# Fitting a minibinder to a DUF6455 protein

The surface covered by this 77-residue minibinder is mostly helical, with acidic side chains set among nonpolar patches. It belongs to a DUF6455 domain-containing protein from Rhodobacterales.

Target sequence: MLGLSRLEKHAELVERMAETLGVDLTEEQMTARMTPEDLHETVLRCTTCLEEGACQQFLTLNHDRGADTAPGFCRNKALLEAMRPTDSEA

Starting binder: KKRPKSKFSARQILRFFKSHVRWNFENLSPDEFRFFAKRMFRMYKKRLKESVDDPVAVAEAIAEMEEEIAELDALLN

A model of the two together, with the target as the first chain:
């Protein structure tokens, strides 16, 4: 059994990171740009991250203005950034 | 910078929820299913409340999401 506290912490970090990058995960799922399998893999990949403290600092710093890129250590950087809208979509 | 939100009815949002939570039921362990079902419920409930102007339809959709989770959870026991 996975540790539920790690799963909960990292699911929250994924949600906060997406929000910080301007990605609406519910919208991505409803438009099929993100499958249920993608969401599951994204959360599990986040649980392998060893930079939780730096992640939380980044999220706190960028909460109000958001950010255009995820930190280099983020295991989901490429996935999340690919879901950001282009200028024509915004 | 954010993508404009799609205009979905309460029934459409409920359909997406049911499809996704059933995928979780079929593909995840019981503990993972229960964990992700609760988070999905919160995410989709928030979307219903933010984007659907019909309070009765929102309440009905929320109740149906709860019933779907309860039905699937009962099958794991």
């Amino acid at each position: 059994m996975l540790g539920l506290s790690r799963l909960e912490k990292h699911a929250e970090l994924v949600e906060r990171m997406a929000e910080t990058l301007g990605v609406d995960l519910t919208e991505e799922q409803m438009t099929a740009r993100m499958t249920p399998e993608d969401l599951h893999e994204t959360v599990l990949r986040c649980t392998t991250c060893l930079e939780e403290g730096a992640c939380q600092q980044f999220l706190t710093l960028n909460h109000d203005r958001g950010a255009d890129t995820a930190p280099g250590f983020c295991r989901n950087k490429a996935l999340l950034e690919a879901m950001r809208p282009t200028d024509s979509e915004a | 910078k954010k993508r404009p939100k799609s205009k979905f009815s309460a029934r459409q949002i409920l359909r997406f929820f049911k499809s996704h939570v059933r995928w979780n039921f079929e593909n995840l362990s019981p503990d993972e299913f229960r964990f992700f079902a609760k988070r999905m419920f919160r995410m989709y409930k928030k979307r219903l409340k933010e984007s659907v102007d019909d309070p009765v339809a929102v309440a009905e959709a929320i109740a149906e999401m709860e019933e779907e989770i309860a039905e699937l959870d009962a099958l794991l026991n």

All structures and binding outcomes here are computed, and none has been tested experimentally. Each round edits the parent, the best design so far, and only improvements are carried forward.

## Round 1: arginine 3 to lysine, leucine 28 to phenylalanine

As a variant of the parent, the Lys3/Phe28 design is predicted to be a far weaker binder. In the parent, Arg3 forms salt bridges with target Glu28 and Glu89, while Leu28 rests against target His40. The variant cannot be placed reliably, so its contacts offer no explanation.

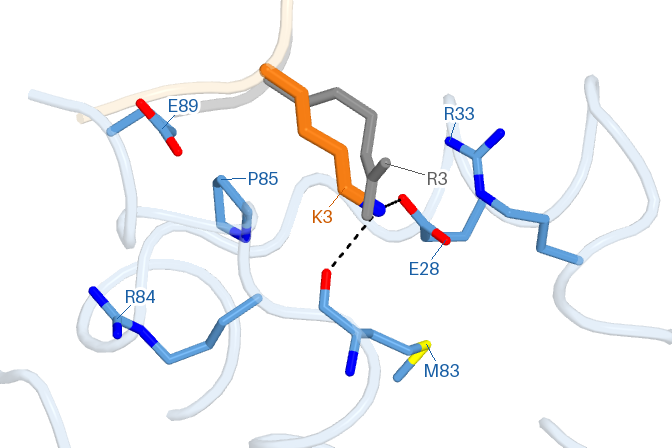
Arginine 3 (gray) to lysine (orange), with target residues including Glu28, Arg33 and Glu89 in blue. Only one of the repeated predictions is pictured each time, with dashes for its possible hydrogen bonds; only those that persist from model to model count as bonds in the text.

## Round 2: arginine 3 to isoleucine, phenylalanine 8 to asparagine

Ile3 and Asn8 render the modelled binder far less sticky. Asn8 still meets target Met30, but Ile3 has no lasting contact, and binder Lys1 and Lys5 lose their salt bridges. A loosened N-terminal loop is plausible, although neither edit is isolated.

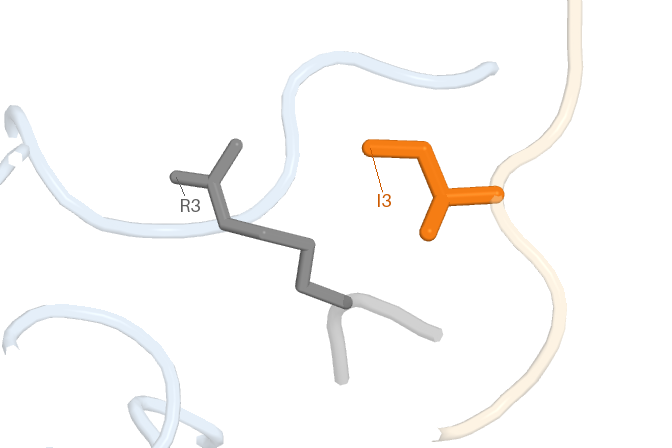
Arginine 3 to isoleucine, with the parent overlaid on the new pose and no target residue near enough to draw.

## Round 3: arginine 47 to histidine

The His47 variant's predicted binding is much weaker than the parent's. This second-helix position still touches target Thr26 and Met30 but loses its salt bridge to Glu27, and binder Lys1 and Arg3 also lose charge pairing. Histidine, shorter and mostly neutral, seems a poor partner for the acidic patch.

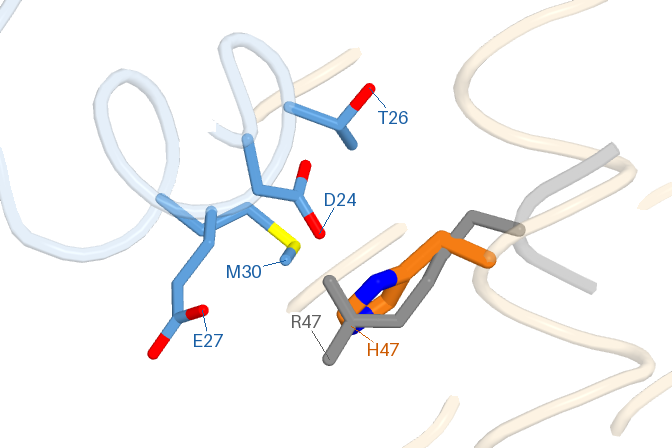
Arginine 47 to histidine, beside target Asp24, Thr26, Glu27 and Met30.

## Round 4: arginine 3 to glutamate

Incorporating Glu3 is expected to reduce affinity. It keeps only the contact with target Pro85, giving up the bridges to Glu28 and Glu89 and a hydrogen bond to the Met83 backbone. Those acids apparently matter more than the positive charge of nearby target Arg33.

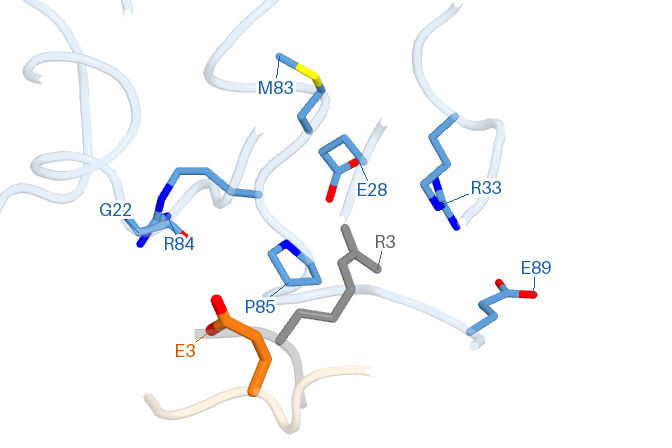
Arginine 3 to glutamate, among target Glu28, Arg33, Pro85 and Glu89.

## Round 5: phenylalanine 16 to arginine

The Arg16 variant is predicted to be about as effective a binder as the parent and is not kept. This first-helix residue still lies against target Met30 and adds a hydrogen bond to its backbone, perhaps just repaying the cost of shielding a charge from water.

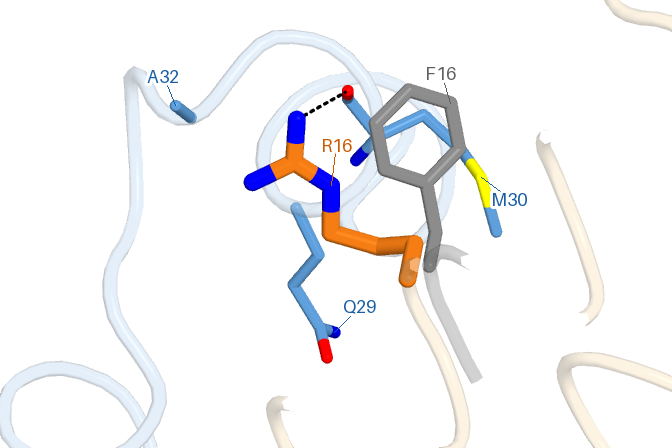
Phenylalanine 16 to arginine, near target Gln29, Met30 and Ala32.

## Round 6: tyrosine 44 to serine

Ser44 makes the modelled binder stickier and joins the parent. Tyrosine, on the second helix, leans on target Thr26 and Met30, whereas serine only grazes Met30. Binder Phe16 gains contact with target Gln29, but other interactions disappear, so the contacts do not readily explain the gain.

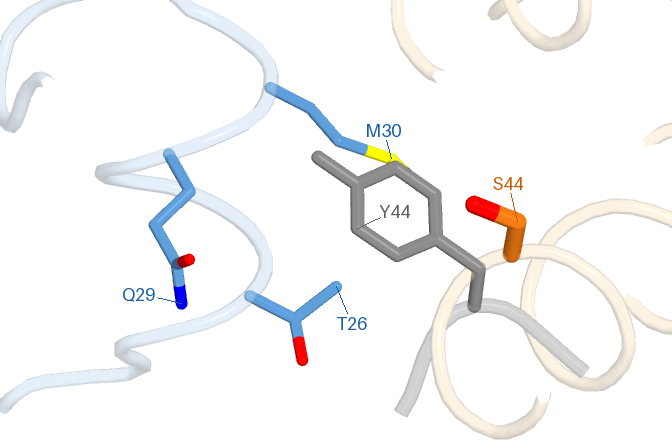
Tyrosine 44 to serine, facing target Thr26, Gln29 and Met30.

## Round 7: leucine 28 to lysine, glutamate 32 to glutamine

For the Lys28/Gln32 variant, computed binding is far weaker than the parent's. Lys28 stays against target His40, but Gln32 loses glutamate's hydrogen bond to that histidine and merely brushes target Leu44. The missing bond, the more positive local charge, or both may be responsible.

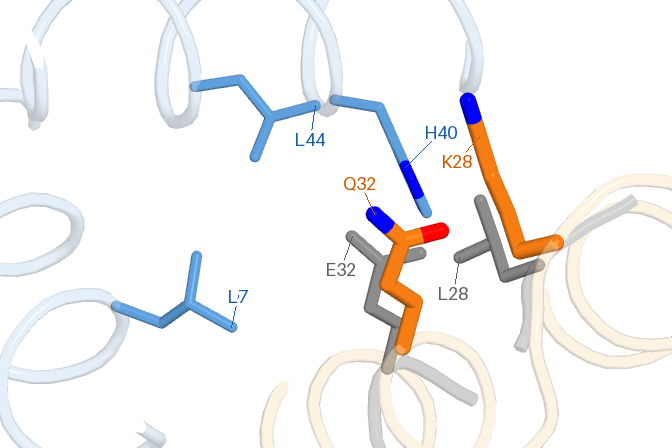
Leucine 28 to lysine and glutamate 32 to glutamine, with target Leu7, His40 and Leu44.

## Round 8: serine 6 to methionine, arginine 47 to leucine

Introducing Met6 and Leu47 lowers predicted affinity. Both touch the target, but its Glu27 loses serine's hydrogen bonds and arginine's salt bridge, and binder Arg3 loses its bridges too. Nonpolar contact seems an inadequate replacement for polar pairing here.

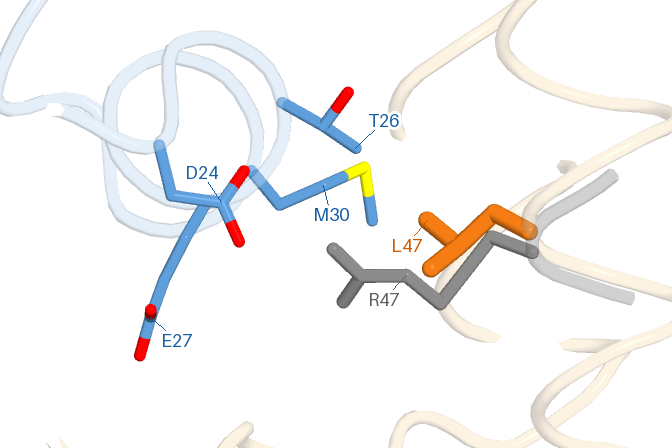
Arginine 47 to leucine, beside target Asp24, Thr26, Glu27 and Met30.

## Round 9: lysine 2 to arginine

The Arg2 variant is predicted to be a stronger binder and becomes the parent. It preserves lysine's contact with target Gly22 and adds both a salt bridge to target Glu19 and a hydrogen bond to that residue's backbone. Arginine's longer reach and broad guanidinium group probably allow both at once.

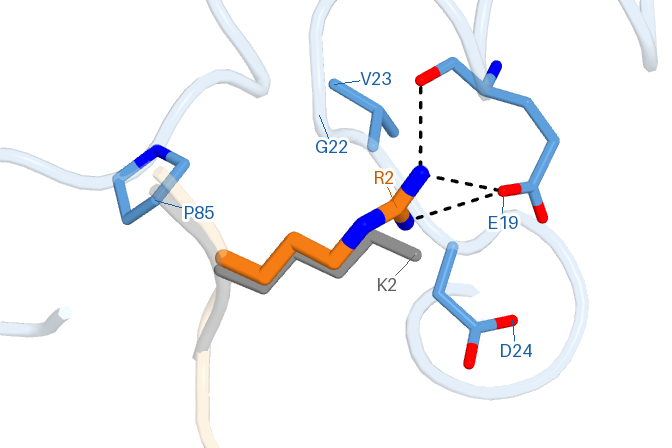
Lysine 2 to arginine, near target Glu19, Gly22 and Asp24.

## Round 10: lysine 5 to arginine

Arg5 leaves the modelled binder about as sticky as before, so Lys5 stays. Lysine skims target Asp24 and Glu27, while arginine bridges to Asp24. An extra ion pair on a loop may be worth little when water competes for both partners.

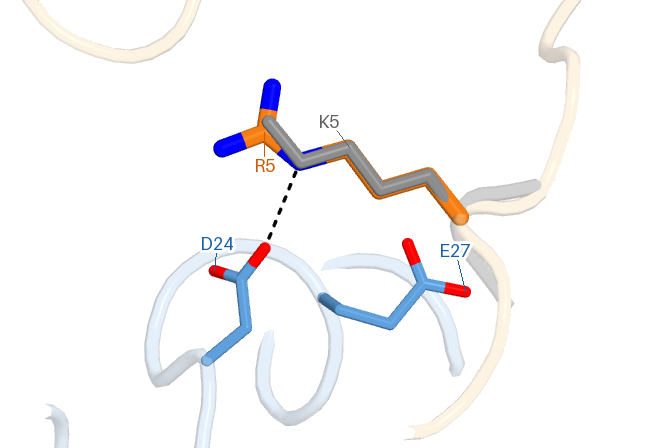
Lysine 5 to arginine, with target Asp24 and Glu27.

## Round 11: tryptophan 23 to tyrosine

The Tyr23 variant's predicted binding falls far below the parent's. Either ring, projecting from the first helix, meets target Pro36 and Glu37. Unchanged partners leave the drop unexplained, though the larger indole may cover them better.

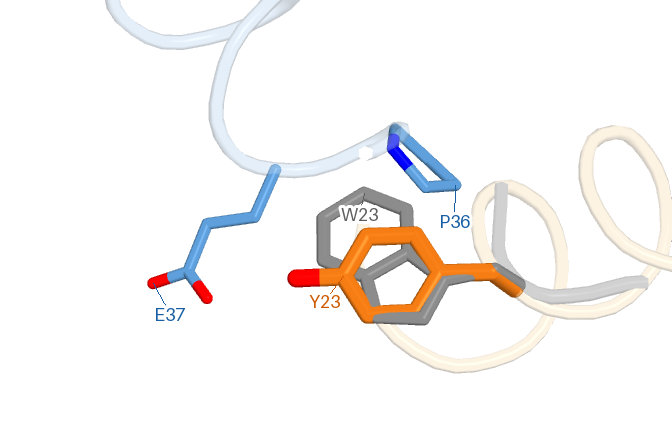
Tryptophan 23 to tyrosine, against target Pro36 and Glu37.

## Round 12: arginine 2 to methionine, arginine 47 to proline

Incorporating Met2 and Pro47 is expected to reduce affinity sharply. Met2 forfeits the bonds to target Glu19, and Pro47 loses this parent's bridges to target Asp24 and Glu27. Proline may also distort the helix, but the two edits' effects cannot be separated.

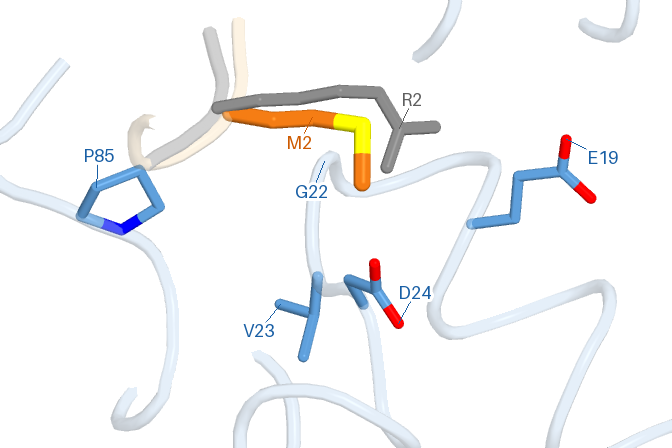
Arginine 2 to methionine, near target Glu19, Gly22 and Asp24.

## Round 13: leucine 28 to tryptophan

The Trp28 variant is predicted to be a weaker binder. From the loop between the helices, tryptophan reaches target Leu7 and Leu44 as well as His40. However, binder Glu32 loses its hydrogen bond to that histidine, suggesting that the added bulk disturbs a useful neighbor.

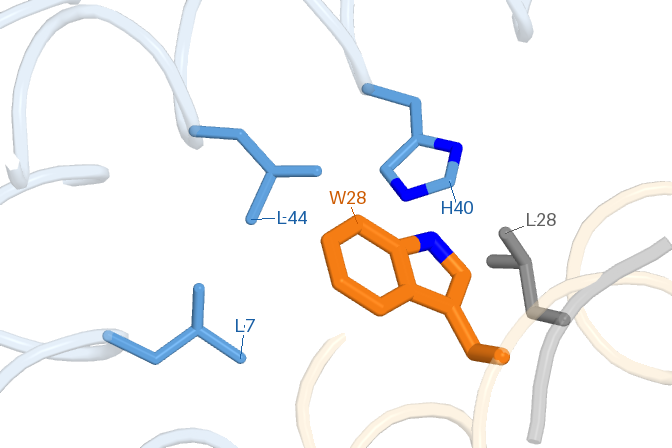
Leucine 28 to tryptophan, among target Leu7, His40 and Leu44.

## Round 14: serine 6 to isoleucine

Ile6 renders the modelled binder much less sticky. Its backbone still bonds to target Glu27, but serine's side-chain hydrogen bond is gone, and binder Arg2 leaves target Glu19 and Gly22. The small hydroxyl side chain may help position the whole loop.

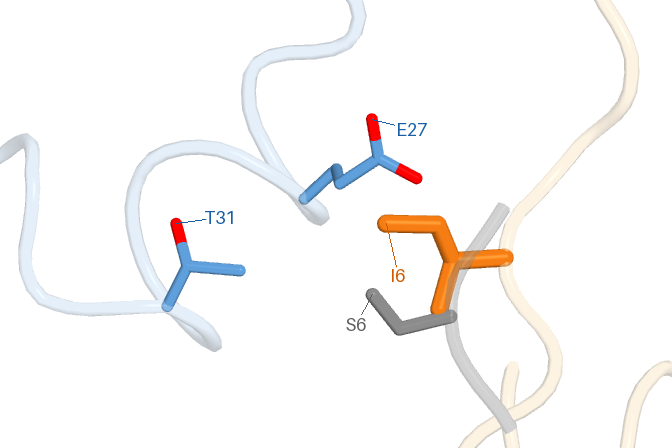
Serine 6 to isoleucine, beside target Glu27 and Thr31.

## Round 15: phenylalanine 8 to arginine, aspartate 31 to tyrosine

For the Arg8/Tyr31 variant, computed binding is weaker than the parent's. Arg8 retains contact with target Met30 and bridges to Glu27, while Tyr31 trades a glancing contact with target Leu4 for packing against Met1. Binder Arg2 loses its bridge to target Glu19, which may outweigh these additions.

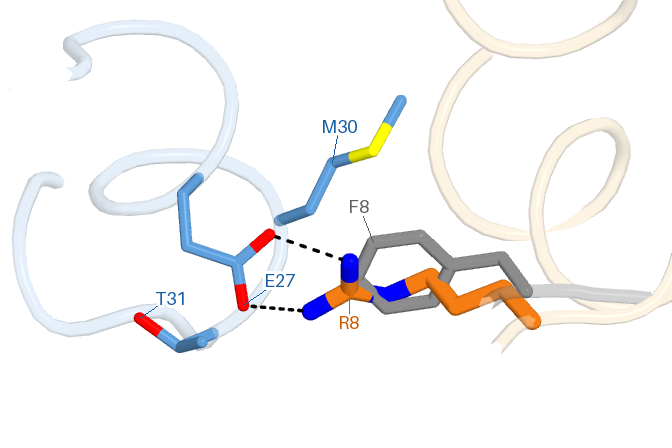
Phenylalanine 8 to arginine, with target Glu27, Met30 and Thr31.

## Round 16: phenylalanine 35 to isoleucine, valine 52 to isoleucine

Introducing Ile35 and Ile52 boosts predicted affinity, and both are kept. On the second helix, Ile35 exchanges target Ala11 for Leu4 while retaining Leu7 and Glu8. Binder Asp31 and Glu32 also settle against these leucines, suggesting a closer fit. Position 52 has no persistent target contact before or after, but could contribute indirectly.

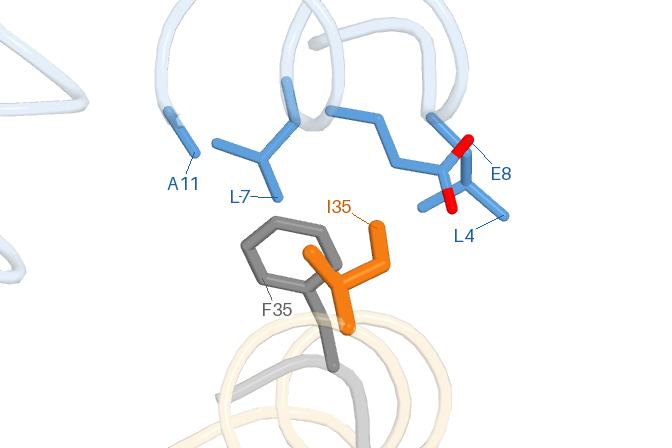
Phenylalanine 35 to isoleucine, facing target Leu4, Leu7, Glu8 and Ala11.

## Round 17: arginine 39 to asparagine, serine 44 to tyrosine

The Asn39/Tyr44 variant is predicted to be a stronger binder and is adopted. Asn39 still touches target Ala11 but gives up contact with Glu12 and a salt bridge to Glu15. Unlike serine, the restored Tyr44 covers target Thr26 and Met30 and hydrogen-bonds to Gln29, to which binder His20 also gains a bond. Since removing this tyrosine helps in round 6, either its value depends on context or Asn39 supplies the gain.

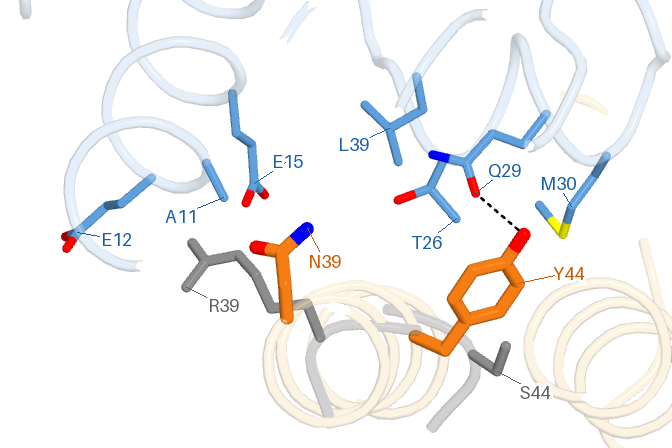
Arginine 39 to asparagine and serine 44 to tyrosine, with target Ala11, Glu15, Thr26, Gln29 and Met30.

## The resulting design

The best design overall: KRRPKSKFSARQILRFFKSHVRWNFENLSPDEFRIFAKNMFRMYKKRLKESIDDPVAVAEAIAEMEEEIAELDALLN

It differs from the start by Arg2, Ile35, Asn39 and Ile52, and is predicted to bind far more strongly.

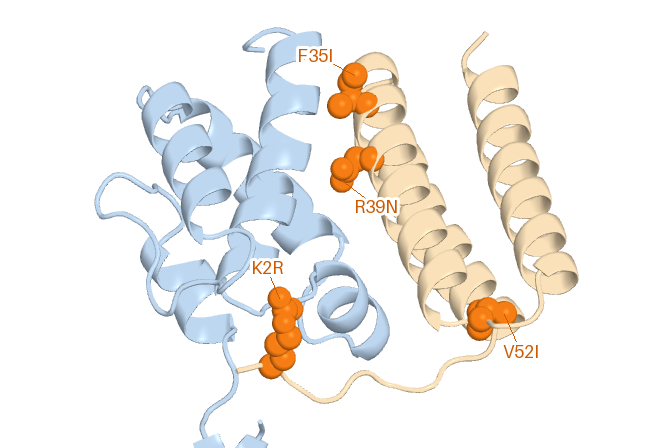
The final complex, with the target pale blue, the binder pale orange and side chains that differ from the start as orange spheres.

## What this target wants

The predictions favor arginine at binder positions 2, 3 and 47, facing target Glu19, Glu28/Glu89 and Asp24/Glu27 respectively, and a small hydrogen-bond donor, serine, at position 6. They also favor tryptophan at 23 over target Pro36, and binder Leu28 with Glu32 beside target His40. Binder Ile35 suits the target's N-terminal leucines, though it, like Ile52 and Asn39, is supported only as part of a pair. Position 44 shows no settled preference.

The changes to avoid, on these predictions, are replacing those arginines with neutral or acidic residues, making position 6 nonpolar, shrinking the ring at 23 and crowding position 28. New salt bridges and broader packing are not favored for their own sake, especially when they displace existing polar interactions.